The surface that the binder covered on its target, a TfoX N-terminal domain-containing protein from Rhodospirillales, was a largely hydrophobic stretch of beta strands and their adjoining loops. The loops carried aromatic side chains, and a helix rich in lysine and arginine bordered the site. The binder was an 81-residue minibinder with three helices.

Target sequence: MAVSKDYLDWLCERLEPLGPITPRRMFSGAGLFIDGAMFGIVLNDTLYWKSDALTAAQFDAADCAPFSYQKKTGTTIVAALRKCPDEAFDEDDLLLDWARLGLEAGRRAALKKAARKARTKKPSAKASRAKKVKTKP

Starting binder sequence: DENYYSIDEQLAEMLLFILGVLLESEELDEEEAKSLFEIIDDVEELMRQNGASSRLVRRLREHRRELIRQYREARRRRRRQ

All structures and effects described here came from computation, and none was measured in an experiment.

In the starting model, the binder's first helix laid Leu11, Met14, Leu15, Phe17, Ile18 and Val21 against the target. In the following loop, Glu26 and Glu27 met basic target residues, while Glu38 and Asp42 in the second helix both paired with the target's Lys71. Each variant carried substitutions in the binder and was compared with the working design, meaning the best design up to that point.

The first variant combined Y4N and H63Y, and its predicted affinity increased. Binder position 4, in a loop, had no steady contact before or after. In the third helix, Tyr63 grazed the target's Met26 and Phe27, where histidine had made no lasting contact. The binder's Leu16 and Phe17 also gained packing against Phe27, and its Glu27 formed a salt bridge with target Arg116. Better coverage of Phe27 may explain the gain, and both substitutions were carried forward.

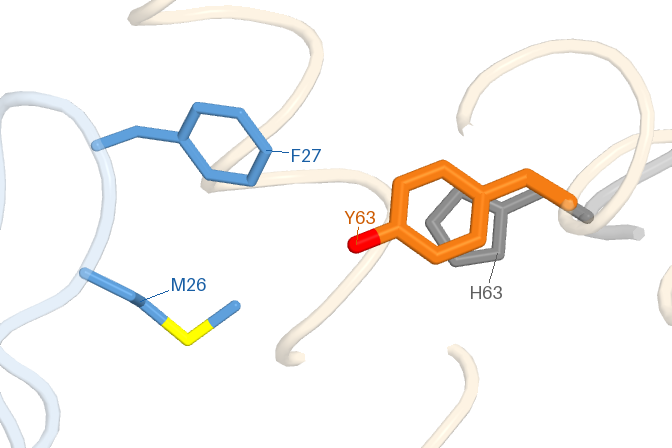
H63Y beside target Met26 and Phe27, with the old side chain in gray, the new one in orange and target residues in blue. Throughout, dashed lines are the polar contacts of just the one model drawn; the description keeps to bonds found in a majority of the models.

L15K with E26M was predicted to weaken binding greatly. Binder Leu15 had rested on the target's Tyr69, and Glu26 had formed a salt bridge with the target's Lys50. The variant could not be placed reliably, but putting a charge into a hydrophobic contact and removing one from an ion pair were both plausible costs.

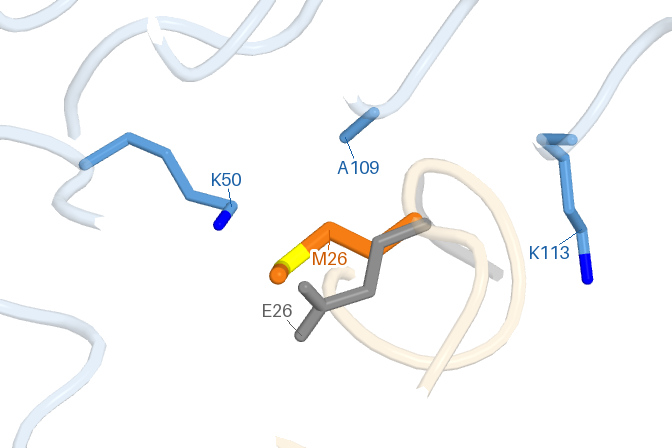
E26M, overlaid on the earlier design's pose, with target Lys50, Ala109 and Lys113.

With L15Q and F17Q, computed binding went down sharply. Binder Phe17 had been surrounded by the target's Met26, Phe27, Gly29, Ala30, Ile41 and Leu43, and Leu15 had covered its Tyr69. No dependable complex emerged, probably because these nonpolar surfaces offered glutamine little to replace its hydrogen bonds to water.

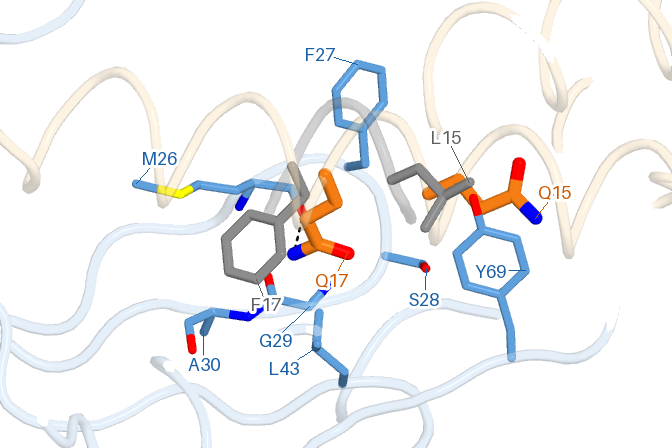
F17Q and L15Q with target residues including Met26, Phe27, Leu43 and Tyr69.

The pair F17Y and I18L came out far behind in the prediction. Next to Phe17, binder Ile18 had packed against the target's Leu43, Phe67 and Leu81. The new binding mode was uncertain. A buried hydroxyl at 17 or altered branching at 18 could have spoiled the fit, although both substitutions were chemically conservative.

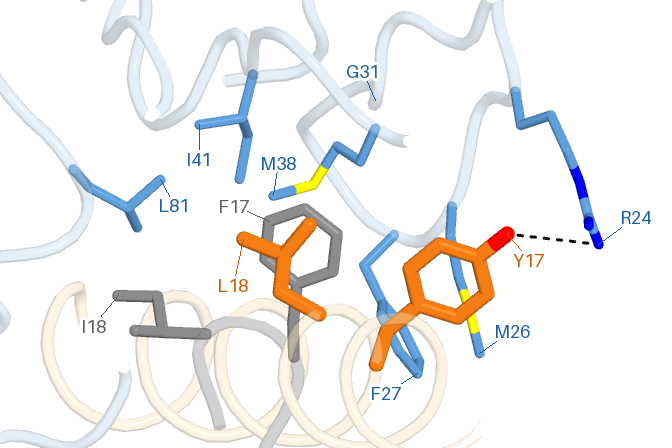
F17Y and I18L with target residues including Met26, Met38, Ile41 and Leu81.

F17L with E27D was predicted to strengthen binding. Binder Leu17 kept the phenylalanine's partners except target Phe27, and binder Val21 gained contact with target Met26. In the binder's loop, Asp27 retained the salt bridge to the target's Arg116 while adding a backbone hydrogen bond with its Lys112 and packing against its Lys113. The shorter acid may have seated the loop more closely, though its effect could not be separated from the leucine's. Both joined the working design.

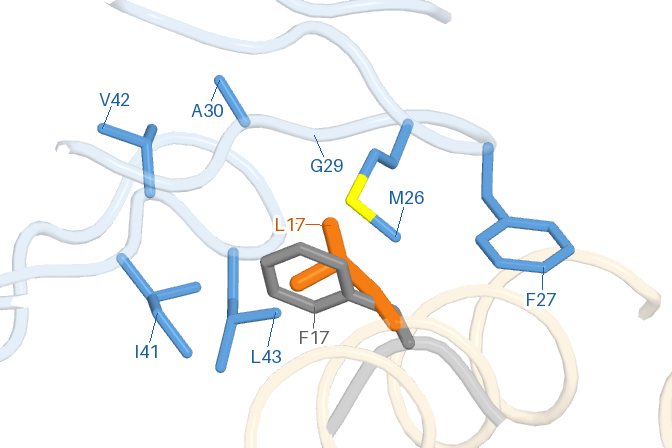
F17L with target Met26, Phe27, Gly29, Ala30, Ile41, Val42 and Leu43.

After L22W, E24R and E26Q, predicted affinity decreased steeply. Binder Trp22 reached the target's Met38, Ala80 and Leu81, much more than leucine had touched. However, the binder's new Arg24 faced the target's own Arg24, turning a salt bridge into a meeting of like charges, and binder Gln26 could not form the ion pair with target Lys50. The electrostatic losses probably outweighed any benefit from packing.

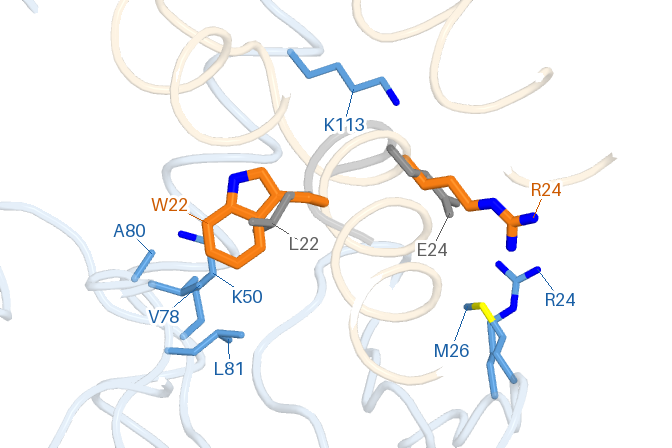
E24R and L22W with target residues including Arg24, Lys50, Ala80 and Leu81.

Y5L and D42Q together were predicted to diminish binding severely. Binder Tyr5 had no steady partner, whereas Asp42 had hydrogen-bonded to the target's Tyr69 and formed a salt bridge with its Lys71. The variant had no trustworthy placement, and the lost negative charge was the likelier cause.

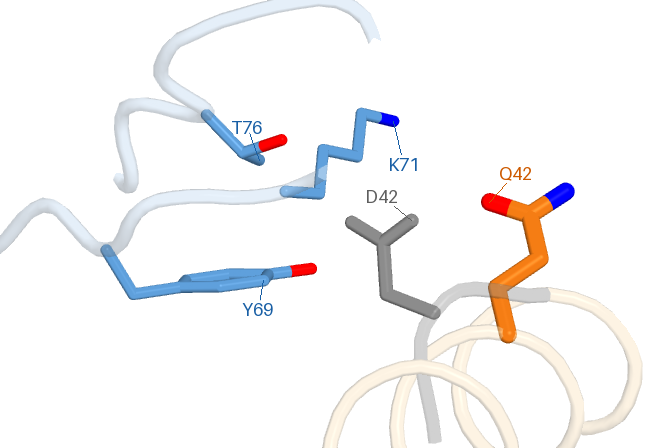
D42Q with target Tyr69, Lys71 and Thr76.

R59F, E73D and R77K, all in the third helix, sent computed binding far down. The original residues had been peripheral: Arg59 brushed target Phe27, Glu73 brushed target Thr120, and Arg77 lay against the like-charged target Arg116. The variant's position was unresolved, and these modest contacts did not explain so large a loss.

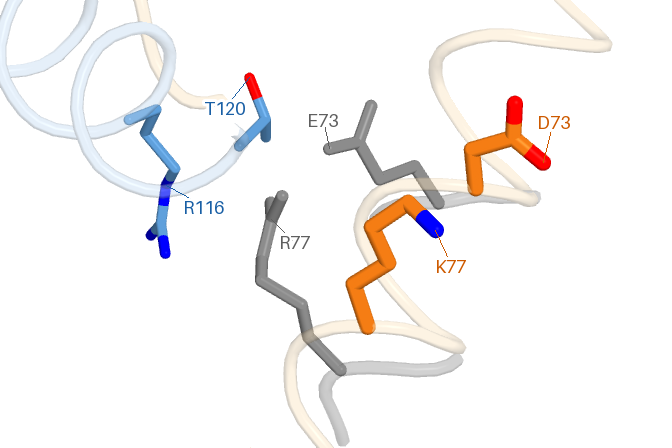
R77K and E73D, overlaid on the earlier design's pose, with target Arg116 and Thr120.

A variant with Q10H, E24D and E38H came out behind in the prediction. Binder His10 preserved a hydrogen bond to target Asn44, and Asp24 preserved the salt bridge to target Arg24. Binder His38, by contrast, gave up both the salt bridge to the target's Lys71 and the hydrogen bond to its Thr76, making it the main suspect.

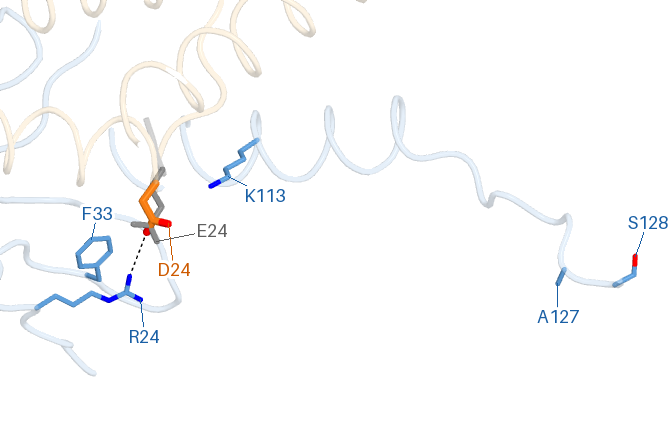
E24D with target residues including Arg24, Phe33 and Lys113.

Q10T, E13R and R55Y were predicted to boost binding. In the first helix, Thr10 packed against target Asn44 where glutamine had hydrogen-bonded, and Arg13 lay against target Phe27 where glutamate had bonded to the backbone of target Ser28. Binder position 55, previously without a partner, now touched Phe27 lightly. Arginine's long chain and flat, charged tip suit an aromatic ring, so enclosing Phe27 may have repaid the lost hydrogen bonds. All three were kept in the working design.

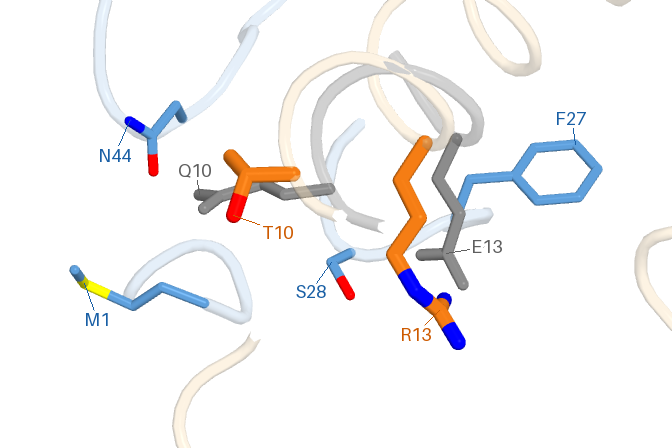
E13R and Q10T with target Met1, Phe27, Ser28 and Asn44.

With V21F, S25G and R75L, predicted affinity decreased. Binder Val21 had contacted the target's Phe33 and Met38, while the larger ring spread across its Arg24, Met26, Ala30, Gly31, Phe33 and Ile41. Meanwhile binder Leu17 lost target Phe27 and Ala30, and binder Tyr63 also lost Phe27, suggesting that the ring gained its contacts at their expense. Binder position 25 remained marginal, and 75 stayed out of contact.

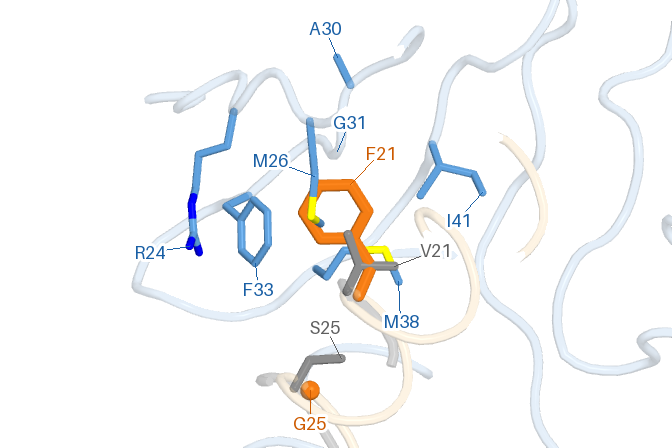
V21F and S25G with target residues including Met26, Ala30, Phe33 and Met38.

The combination of L11Y, M14F and L22I was predicted to weaken binding substantially. Binder Tyr11 kept target Tyr69 as a partner and added Phe67, along with hydrogen bonds to the target backbone at Ser68 and Tyr69. Yet binder Phe14 lacked methionine's contact with Phe67, Ile22 lost leucine's light contacts, and Leu17 left target Ala30. Rigid rings may have kept the first helix from settling as before.

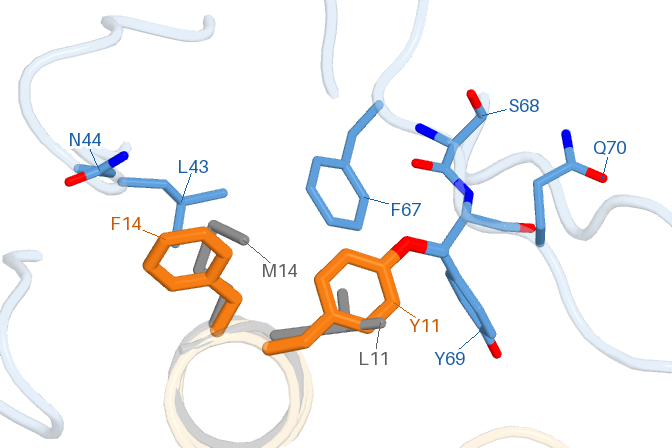
M14F and L11Y with target residues including Leu43, Phe67, Ser68 and Tyr69.

For M14L, S25F and E38Y, computed binding went down by a wide margin. Binder Leu14 kept the target's Leu43 and Asn44 but not its Phe67, and Tyr38 lost the polar links to its Lys71 and Thr76. Binder Phe25 did pack against target Phe33, but the salt bridge from binder Glu24 disappeared, as did some packing by binder Leu15 and Leu17. The damage appeared to be spread over the interface.

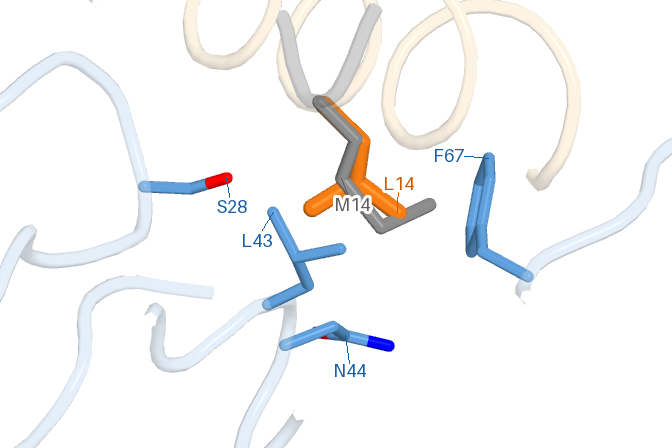
M14L with target Ser28, Leu43, Asn44 and Phe67.

Pairing V21F with L56N was predicted to diminish binding. Binder Phe21 again made broad contacts, while Leu17 lost target Ala30 and Tyr63 lost target Phe27. In the third helix, Asn56 only skimmed Phe27, against which leucine had packed. Binder Tyr55 gained contact with that ring, apparently without making up the difference.

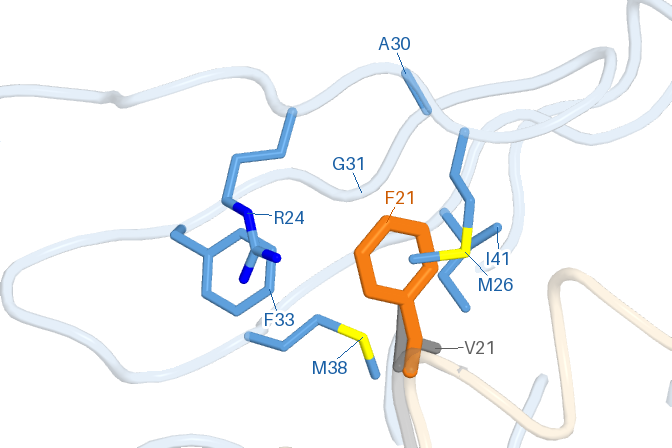
V21F with target Arg24, Met26, Ala30, Gly31, Phe33, Met38 and Ile41.

V21F and S25G, with no third substitution, came out behind in the prediction. As Phe21 spread over the strands, binder Leu17 and Tyr63 once more lost target Phe27, and new packing by binder Leu22 on target Lys50 and Ala80 did not seem to compensate. R75L was therefore unnecessary for a decline. Phe21 was the likely common cause in these related variants, although it was never tested alone.

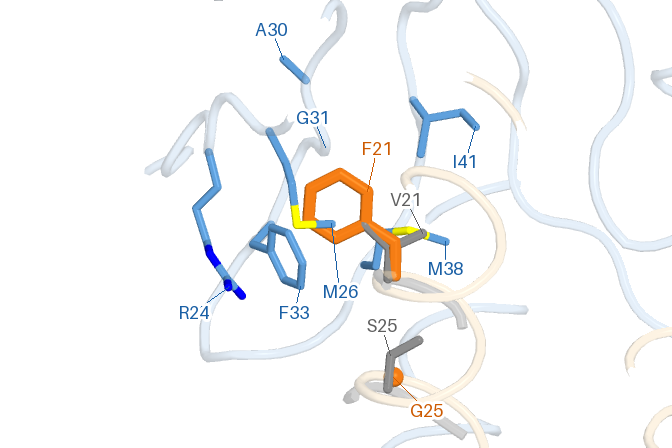
V21F and S25G with target residues including Arg24, Gly31, Phe33 and Ile41.

I18V, E38R and L56D brought a large decrease in predicted affinity. The smaller binder Val18 no longer reached target Phe67. Arg38 reversed the charge facing the target's Lys71 and lost the hydrogen bond to its Thr76, while Asp56 hardly contacted its Phe27. Each substitution removed an interaction, so all could have contributed.

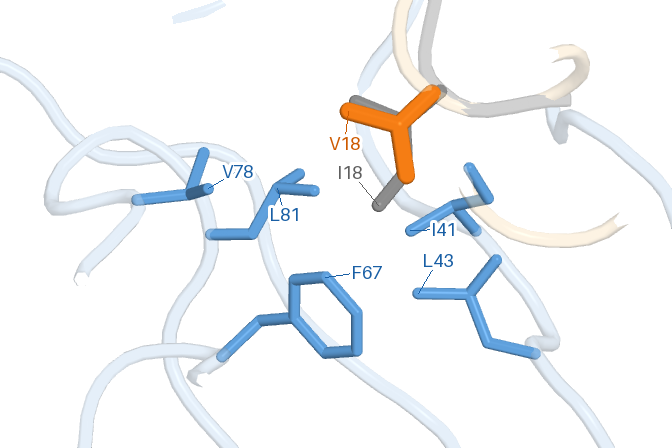
I18V with target Ile41, Leu43, Phe67, Val78 and Leu81.

When L17M, S25D and E26D were introduced, computed binding went down. Binder Met17 kept leucine's partners apart from target Phe27. The salt bridge to target Lys50 passed from binder position 26 to Asp25, and Asp26 instead engaged the target's Lys113 and Arg116, against which binder Asp27 stopped packing. Preserving the ion pair may thus have come at the price of a poorer loop arrangement.

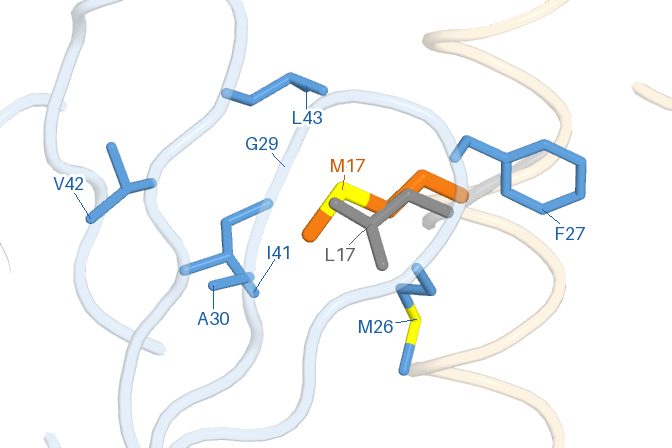
L17M with target residues including Met26, Phe27, Ala30, Ile41 and Leu43.

R13Y, M14F and L15G left the variant far behind in the prediction. Between them, the original binder residues had covered the target's Phe27, Leu43, Asn44, Phe67 and Tyr69. No reliable arrangement was found for the new complex. Glycine removed a packing side chain and may have destabilized the helix, and the two rings may also have fitted poorly.

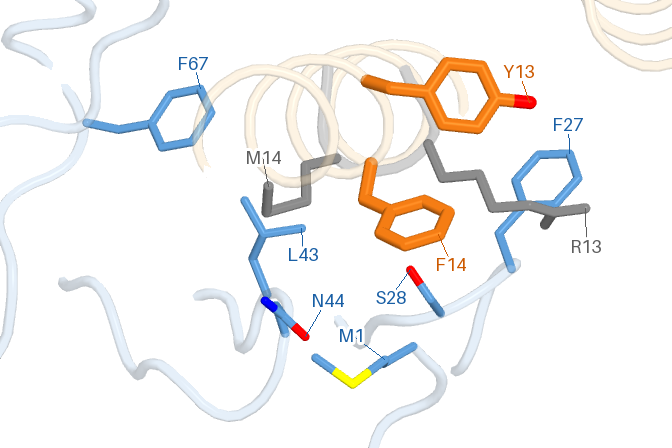
M14F and R13Y with target residues including Phe27, Leu43, Asn44 and Phe67.

The best design overall was the working design that carried Y4N, Q10T, E13R, F17L, E27D, R55Y and H63Y. It came out far ahead of the starting binder in the prediction, with a confidently modelled interface.

Final binder sequence: DENNYSIDETLARMLLLILGVLLESEDLDEEEAKSLFEIIDDVEELMRQNGASSYLVRRLREYRRELIRQYREARRRRRRQ

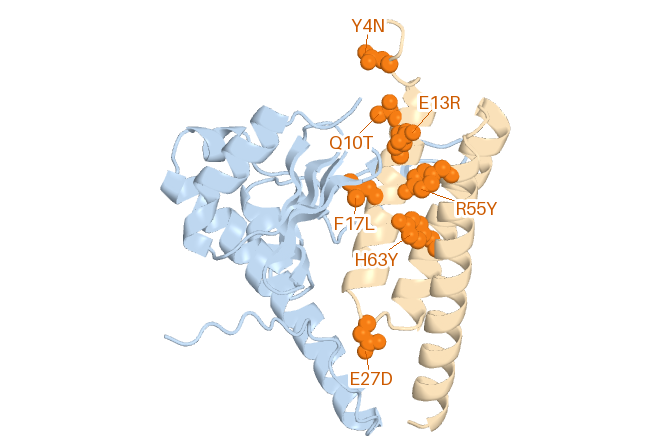
The whole final complex, with the target in pale blue, the binder in pale orange and side chains that differ from the start as orange spheres.

Taken together, the predictions favored an aliphatic face on the binder's first helix. Leu11, Met14, Leu15 and Ile18 covered the target's Leu43, Phe67 and Tyr69, Leu17 sat among its Met26, Ala30 and Ile41, and a small Val21 met its Phe33 and Met38. Phenylalanine was also accommodated at binder position 17. The favored design surrounded the target's Phe27 with binder Arg13, Leu16, Leu56, Arg59 and Tyr63.

Around that core, the predictions favored binder acids opposite target bases: Glu24 with Arg24, Glu26 with Lys50, Asp27 with Arg116, and Glu38 and Asp42 with Lys71. Because substitutions came in groups, these individual preferences remained inferences. The predictions disfavored variants that neutralized or reversed those acids, put polar residues or glycine into the hydrophobic contacts, or placed aromatic rings at binder positions 11, 14, 21, 22 or 25, even when a ring touched more of the target.